The site on this polyhydroxyalkanoic acid system protein from Novosphingobium poses a problem of mixed chemistry. Its helices and loops present leucine, methionine and phenylalanine side chains among charged and polar groups, so a binder must cover greasy surface without leaving buried polar atoms unpaired. The binder here is a 124-residue nanobody (VHH). All structures and outcomes are computed predictions, and none comes from an assay.

Target sequence: MDIAIPHSLGRVEAKRRIEVGLPKLAAHIPGGGSLASEWAGDYVLNMTITALGSRIPVSLTIEEDRLSGSLEVPALMRMMQGQVAEFVKLSAGKMLDKP

Starting nanobody: EVQLVESGGGLVQPGGSLTLSCAASGFIFSIRSMAWYRQAPGKKRELVAGLNSRGVTDYMDSVKGRFTISRDNAKNSVYLQMNSLRAEDTAVYYCATPEIPITDDGWPVLQILWGQGTLVTVSS

Predicted starting complex, target first:
């Protein structure tokens, strides 16, 4: 499932805000959940969100005027993928909104 | 006061059938995804079946062909028809819906609202 979040920060500032915001994203995953992340390049962030009884891989690419990405929702969570995508979009928007 | 109230659990013989019901209140039911989870003694809670607002369903592999999830938006209810029950289906069954509340600092939280559960025992 593909997602996109526009921004006007430029890729360097967007990356900085995402790095600062990752611990807050992790703190807002429900109990028993977790976030693992690694940079696959200077501007590609790979994450695994463990939530709702499943592991959800998320890939975000930081571009000059948007975040673009994809998430892979397990088959058993297919009917809930809208909620997972909305959580990612709202969280990303929060990270980019203020330092 | 969002509530999910399950009913319909009980004791049934292998090969038997049960219908579980979940009455929902306190939210706009027709636009929400709904799910049934179960938890057997000593095991983690697992997703059994899910249904979104557009009628798309999915099931864990071991219940496909035996269980059917459905909803009635007029009654704010979701159902799980369980057929061909087996001993391994013995568990507490929970109605659930995902939600994304916003915390005081403006961050979303991904969480599940749970019902109280209804016990299904499959035993000869």
């Amino acid at each position: 499932m593909d997602i996109a979040i526009p921004h006007s920060l430029g890729r360097v500032e967007a990356k900085r805000r995402i790095e600062v915001g990752l611990p807050k994203l992790a703190a807002h995953i429900p109990g028993g959940g977790s976030l693992a992340s690694e940079w696959a390049g200077d501007y590609v962030l790979n994450m695994t969100i463990t939530a709702l009884g499943s592991r959800i891989p998320v890939s975000l690419t930081i571009e000059e005027d948007r975040l673009s990405g994809s998430l892979e929702v397990p088959a058993l969570m297919r009917m809930m993928q809208g909620q997972v995508a909305e959580f990612v979009k709202l969280s990303a928007g929060k990270m980019l909104d203020k330092p | 006061e969002v509530q999910l109230v399950e009913s319909g659990g009980g004791l049934v013989q292998p090969g038997g059938s049960l219908t579980l019901s979940c009455a929902a209140s306190g939210f706009i039911f027709s636009i929400r995804s709904m799910a049934w989870y179960r938890q057997a003694p000593g095991k983690k809670r697992e997703l059994v079946a899910g249904l979104n607002s557009r009628g798309v369903t999915d099931y864990m592999d071991s219940v496909k062909g035996r269980f059917t999830i459905s909803r009635d938006n007029a009654k704010n209810s979701v159902y799980l028809q369980m057929n061909s029950l087996r001993a391994e289906d013995t568990a507490v069954y929970y109605c659930a819906t995902p939600e994304i509340p916003i915390t005081d600092d403006g961050w979303p939280v991904l969480q599940i609202l749970w019902g109280q559960g209804t016990l299904v025992t499959v035993s000869s």

Numbering is sequential along each chain and follows no antibody scheme. Residues belong to the binder unless marked as the target's. Each round makes replacements in the reference, the best design so far, which is initially the starting nanobody.

Round 1 makes L51I+V109I, and predicted affinity roughly matches that of the reference. Position 51 in CDR2 only grazes target M79 with either side chain, while position 109 in CDR3 rests on target H28 before and after. D58 gains contact with target L76, but these conservative replacements bring no clear benefit and are not kept.

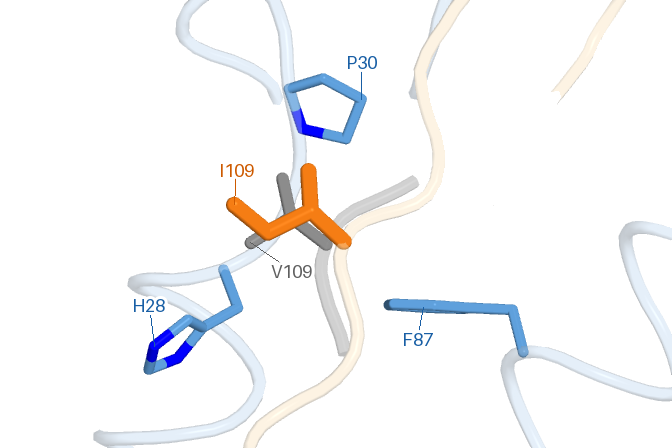
V109I near target H28, P30 and F87, with the old side chain in gray, the new one in orange and target residues in blue. Dashes in these pictures mark polar contacts in a single prediction; only those that persist from model to model count as bonds in the text.

In round 2, the G106R+L110V variant is predicted to bind far more weakly than the reference. In the reference, G106 lies at the edge of target K94, and L110 packs against target L52 and F87. The variant cannot be placed reliably on the target, so its contacts are unknown, and this round alone cannot divide the loss between the two CDR3 replacements.

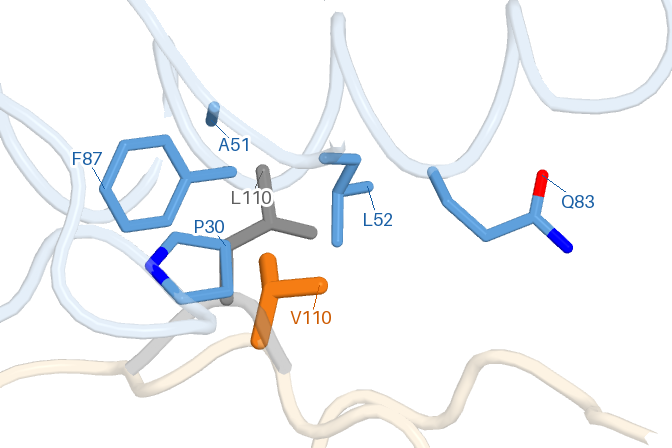
L110V, one of the two replacements, with target P30, A51, L52, Q83 and F87.

For L110V alone, in round 3, the computed change in binding is a decrease. Again no reliable pose emerges, but valine is one carbon shorter than leucine and plausibly fails to span target L52 and F87. The loss is smaller than in round 2, which suggests that G106R adds a penalty there. The starting design remains the reference.

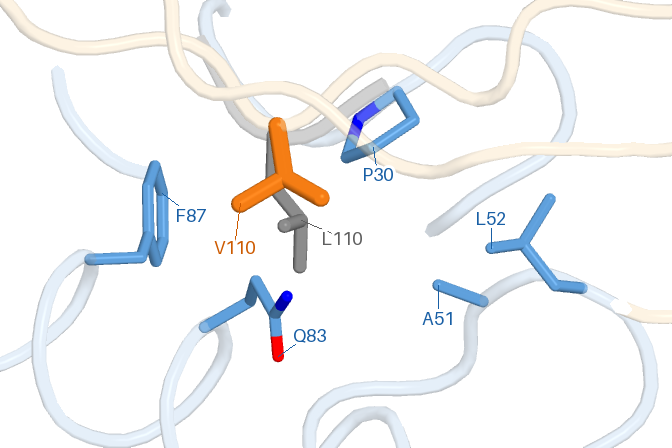
L110V among target P30, A51, L52, Q83 and F87.

Round 4 introduces L51I+V56I, and the predicted verdict is about neutral for binding. Both CDR2 positions only brush target M79, before and after. D58 gains packing and a backbone hydrogen bond with target L76, yet the added contacts yield no evident advantage, and the pair is dropped.

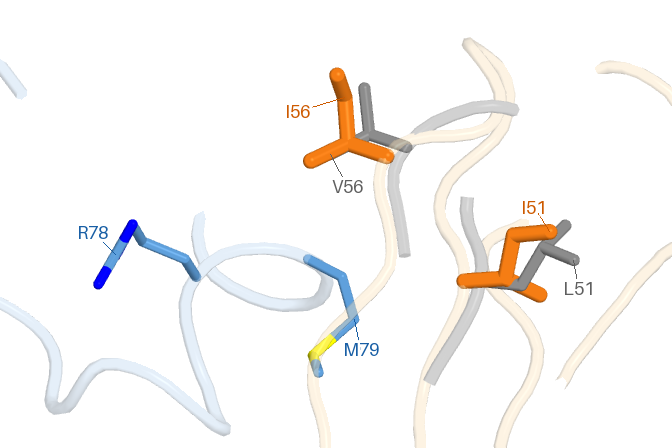
V56I and L51I beside target R78 and M79.

With I112N in round 5, the complex is expected to form far more readily. Both side chains at this CDR3 position lie against target L52, but with asparagine, framework Y37 forms a hydrogen bond to that residue's backbone and P98 packs against it too. D58 also meets target L76, while W107 loses target S91 and V109 loses target H28. A compact polar amide may suit this spot, beside an accessible stretch of target backbone, better than a branched hydrocarbon does. The variant becomes the reference.

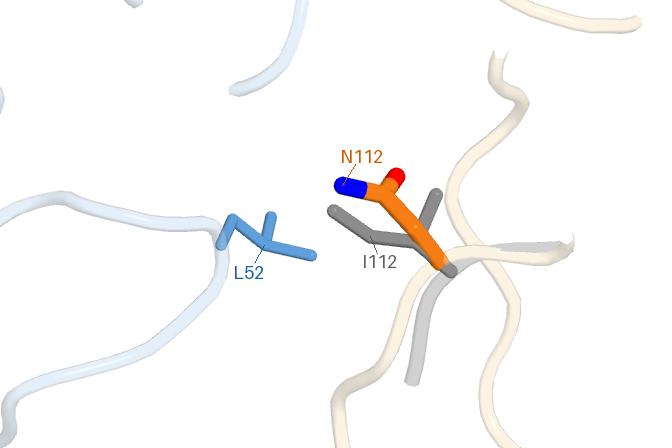
I112N next to target L52.

Round 6 makes Q111I+N112F, and predicted affinity falls far below that of the reference. Position 111 stays marginal to target P30 and L52, whereas F112 reaches target M80 as well as L52. The Y37 hydrogen bond and P98 packing at target L52 disappear, W107 trades target G21 for S91, and V109 regains target H28. The ring may crowd its neighbors out of their round 5 arrangement, although a cost from Q111I cannot be excluded.

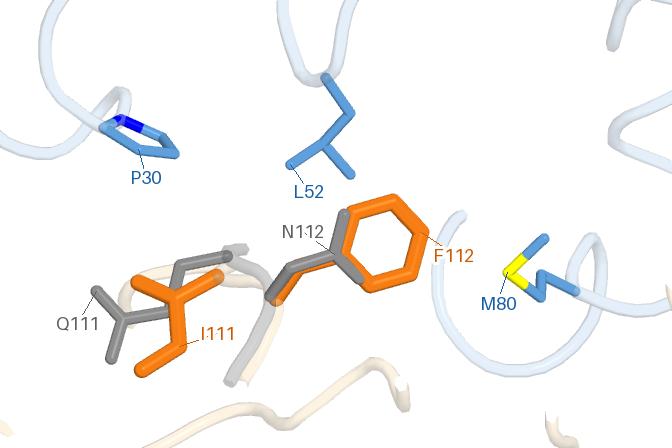
N112F and Q111I with target P30, L52 and M80.

In round 7, the Y59H+I100V variant and the reference are predicted to bind about equally. Position 59 hardly reaches target L76 in either form. Valine at CDR3 position 100 retains the contacts of isoleucine with target Q83, E86 and F87, which may explain the tolerance. D58 loses a salt bridge to target R78, and W107 gains target S91. The reference is unchanged.

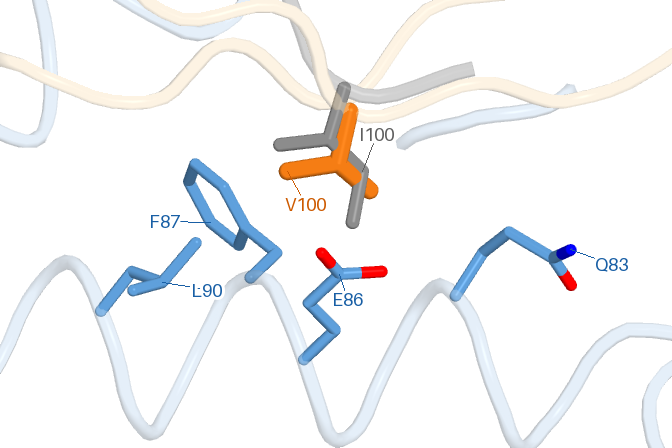
I100V against target Q83, E86, F87 and L90.

For S33T+P108Y, in round 8, the computed change in binding is an increase. In CDR1, threonine keeps the hydrogen bonds of serine to target Q83 and the backbone of target M79, and adds packing on that methionine, presumably through its extra methyl group. In CDR3, Y108 covers target F87 and L90 but gives up the contact of proline with target S91. The backbone hydrogen bond to target K94 passes from D105 to G106, and D105 settles against target H28. Neither replacement can be credited separately, and both enter the reference.

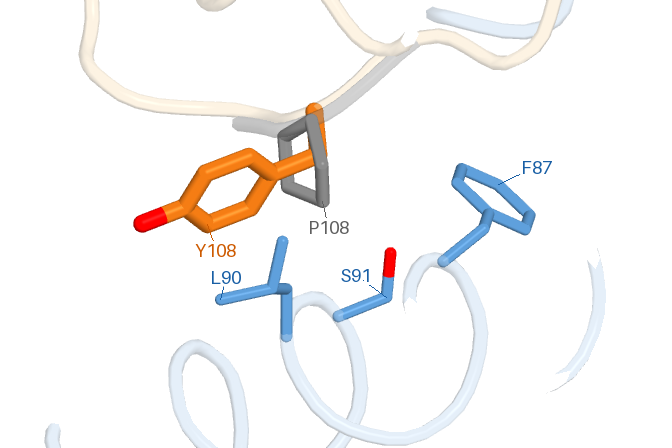
P108Y beside target F87, L90 and S91.

Round 9 introduces L51Y, which is modelled as roughly neutral for binding. Even this large ring merely skims target M79, as leucine does, suggesting that the position contributes little to the interface. Binder N52 gains a hydrogen bond to the backbone of target M79, and D105 loses its packing on target H28. Leucine is retained.

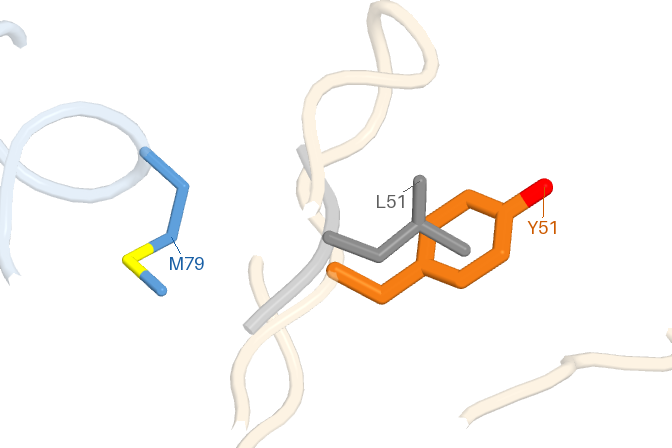
L51Y near target M79.

With N112A in round 10, the complex is expected to form far less readily. Asparagine sits against target L52, which alanine scarcely reaches. Packing is also lost between L110 and target V84, and between D105 and target H28. The benefit of I112N therefore seems to involve more than removing bulk, since a still smaller side chain does poorly.

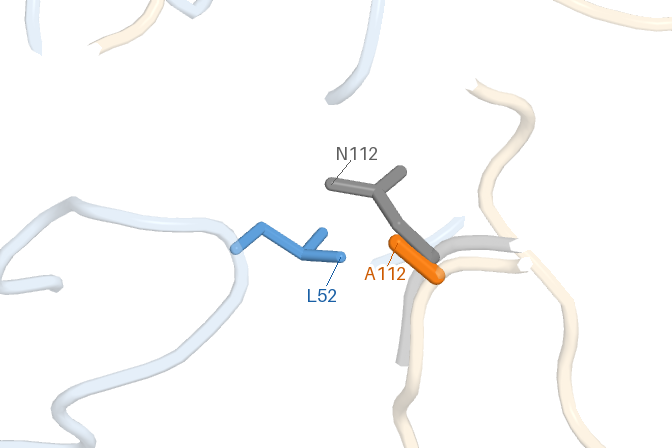
N112A next to target L52.

Round 11 makes I100D+L110M, and predicted affinity drops sharply relative to the reference. There, I100 contacts target Q83, E86 and F87, and L110 contacts target A51, L52, V84 and F87. The variant has no dependable pose. Aspartate would bring a negative charge near target E86, and methionine may fit less snugly than leucine, but both explanations are conjecture.

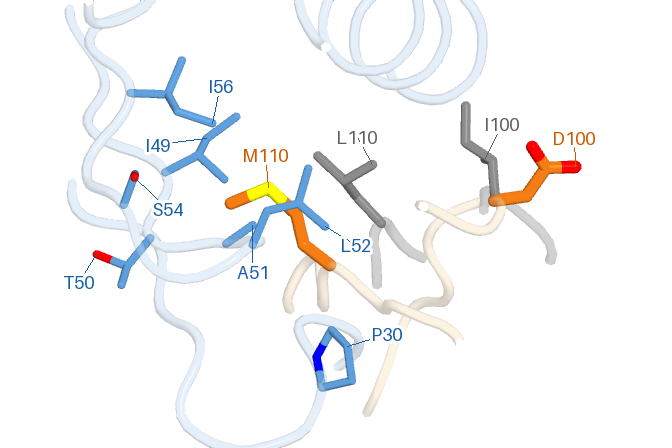
L110M and I100D laid onto the pose of the reference, with target residues including P30, A51 and L52.

In round 12, the L51I+N112L variant is predicted to bind more weakly than the reference. Position 51 remains peripheral to target M79, and L112 packs against target L52 as asparagine does, so the contacts do not explain the loss. Because L51I appears in two neutral pairs, N112L is the likelier cause. Leucine is close to asparagine in size, which hints that polarity matters here.

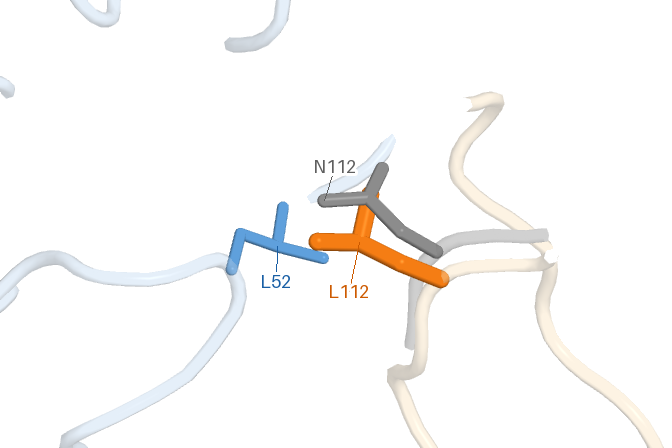
N112L beside target L52.

For L110F, in round 13, the computed change in binding is a decrease. Phenylalanine keeps target L52, V84 and F87 but exchanges target A51 for Q83. Binder N52 gains a hydrogen bond to the backbone of target M79, while P98 no longer packs on target L52, nor D105 on target H28. Together with L110V, this suggests a hydrophobic recess sized for leucine.

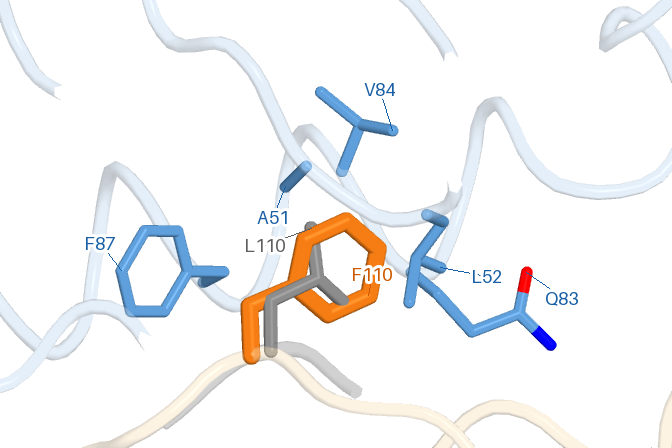
L110F among target A51, L52, Q83, V84 and F87.

Round 14 introduces N52F+L110V, and the predicted verdict is strongly destabilizing for binding. The pair alters both the contact of binder N52 with target M79 and the hydrophobic cluster around L110, and no trustworthy pose results. L110V is already unfavorable alone in the starting design, so the share due to N52F is uncertain.

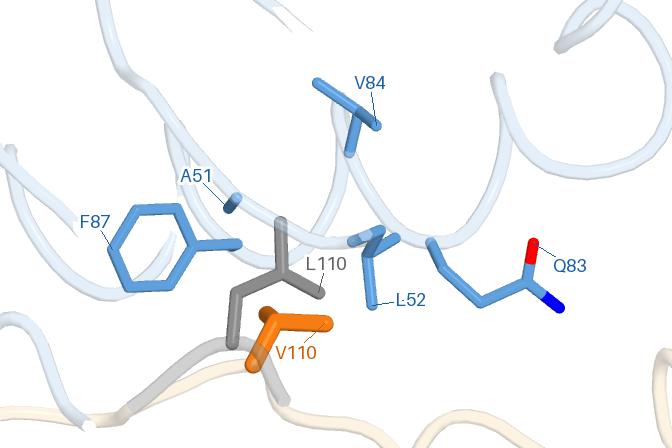
L110V laid onto the pose of the reference, with target A51, L52, Q83, V84 and F87.

With W107M+Y108L in round 15, the complex is expected to form far less readily. The broad indole of W107 spans target G21, K24, L25, H28, K94 and M95, of which methionine keeps only H28. L108 retains target F87 and L90 and adds K94, while D105 stops packing on target H28. Loss of the tryptophan surface is the probable cause, although it is not tested alone.

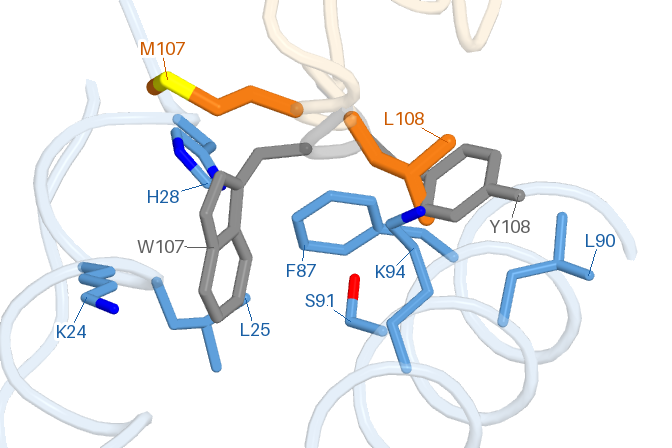
W107M and Y108L with target K24, L25, H28, F87, L90, S91 and K94.

Round 16 makes D58S+Y108P, and predicted affinity rises above that of the reference. Aspartate rests on target L76, whereas the smaller serine also forms hydrogen bonds to the backbone of target A75 and L76. The restored proline recovers target S91, and the backbone hydrogen bond to target K94 returns from G106 to D105, which loses its packing on target H28. In CDR2, N52 bonds to the backbone of target M79 and V56 meets target R78. Serine may let this loop sit closer, but its effect is not separated from that of proline. Both are carried forward.

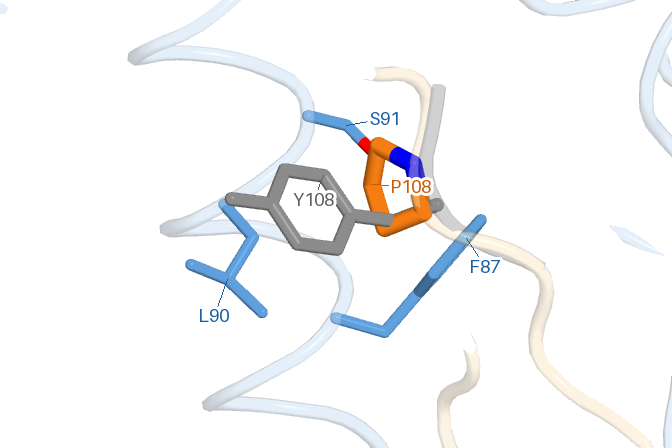
Y108P beside target F87, L90 and S91.

In round 17, the I100M+G106V variant is predicted to bind far more weakly than the reference. Methionine keeps target E86 and F87 but shifts from Q83 to L90, while position 106 still only grazes target K94. P98 loses target Q83, W107 loses target G21, and L110 loses target A51. These scattered losses suggest a disturbed CDR3, whether from the longer side chain at 100 or from valine restricting the backbone at 106.

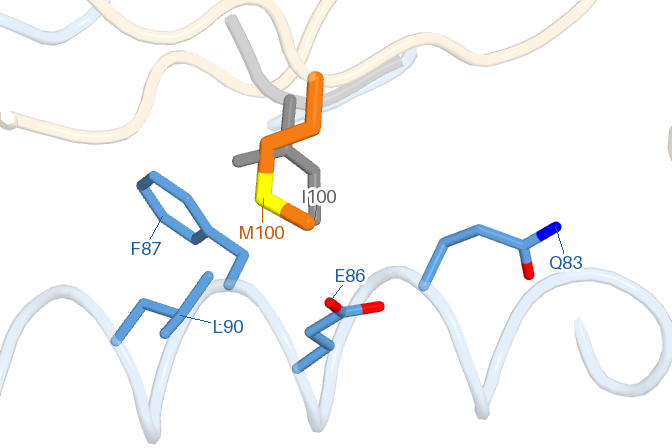
I100M against target Q83, E86, F87 and L90.

For I100W+G106D, in round 18, the computed change in binding is a large decrease. Tryptophan touches target Q83 and F87 but no longer E86, and D106 stays at the margin of target K94. D105 swaps a hydrogen bond to target H28 for a salt bridge to target K24, W107 trades target G21 for S91, and T33 gains target M80. Excess bulk at 100, the loss of glycine, or both could be responsible.

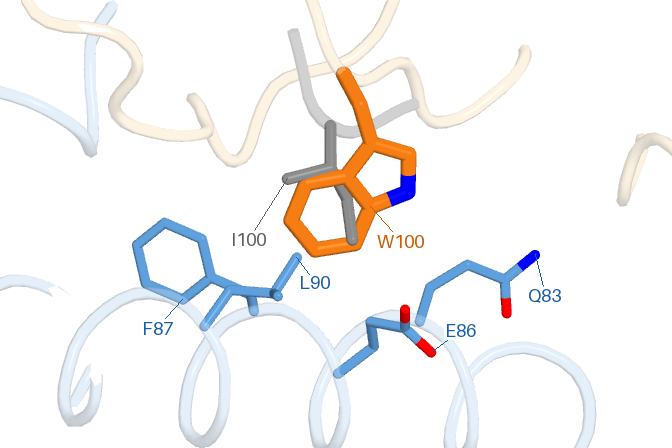
I100W with target Q83, E86, F87 and L90.

Round 19 introduces I100R, which is modelled as strongly destabilizing for binding. Arginine lies against target E86 and F87 but loses Q83, and no salt bridge to the glutamate appears. Given the tolerance of valine, this position seems to need a short, branched hydrophobic group more than a complementary charge.

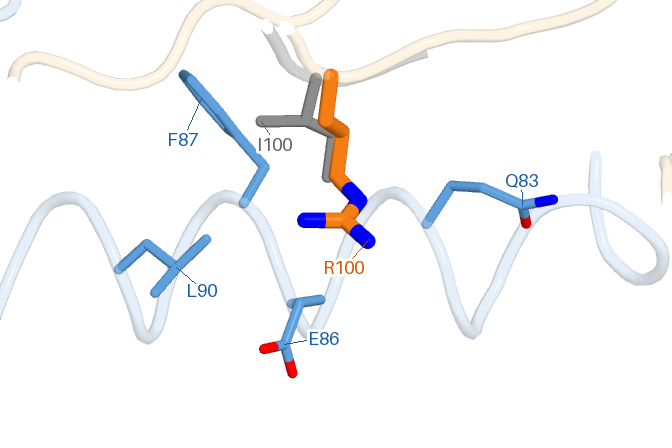
I100R near target Q83, E86, F87 and L90.

The best design overall is the round 16 variant, which differs from the start by S33T+D58S+I112N. It is predicted to bind far better than the starting nanobody, and its interface is modelled with confidence.

Final sequence: EVQLVESGGGLVQPGGSLTLSCAASGFIFSIRTMAWYRQAPGKKRELVAGLNSRGVTSYMDSVKGRFTISRDNAKNSVYLQMNSLRAEDTAVYYCATPEIPITDDGWPVLQNLWGQGTLVTVSS

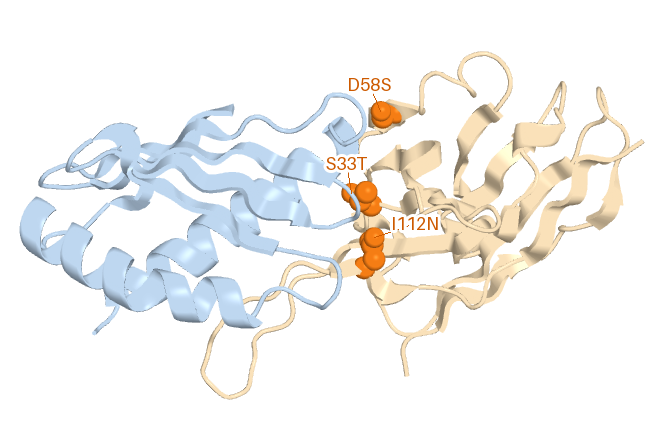
The whole final complex, with the target in pale blue, the binder in pale orange and the side chains that differ from the start as orange spheres.

Against this target, the predictions favor a closely fitted hydrophobic CDR3 supported by small polar side chains. In CDR3, they favor leucine at 110 between target L52 and F87, isoleucine or valine at 100 against target Q83, E86 and F87, and probably tryptophan at 107 across the helices bearing target H28 and K94. Proline and tyrosine both appear workable at 108. Asparagine at 112, beside target L52, gives the only gain traced to a single replacement. Threonine at 33 and serine at 58 offer hydroxyl groups to the target backbone, although each arrives as half of a pair.

The replacements tried at 51, 56, 59 and 109 make little predicted difference. The predictions disfavor shrinking or enlarging L110, putting a nonpolar residue at 112, and placing arginine at 100. On evidence from paired replacements, they also count against aspartate or longer hydrophobic side chains at 100, and against giving up W107 or the glycine at 106.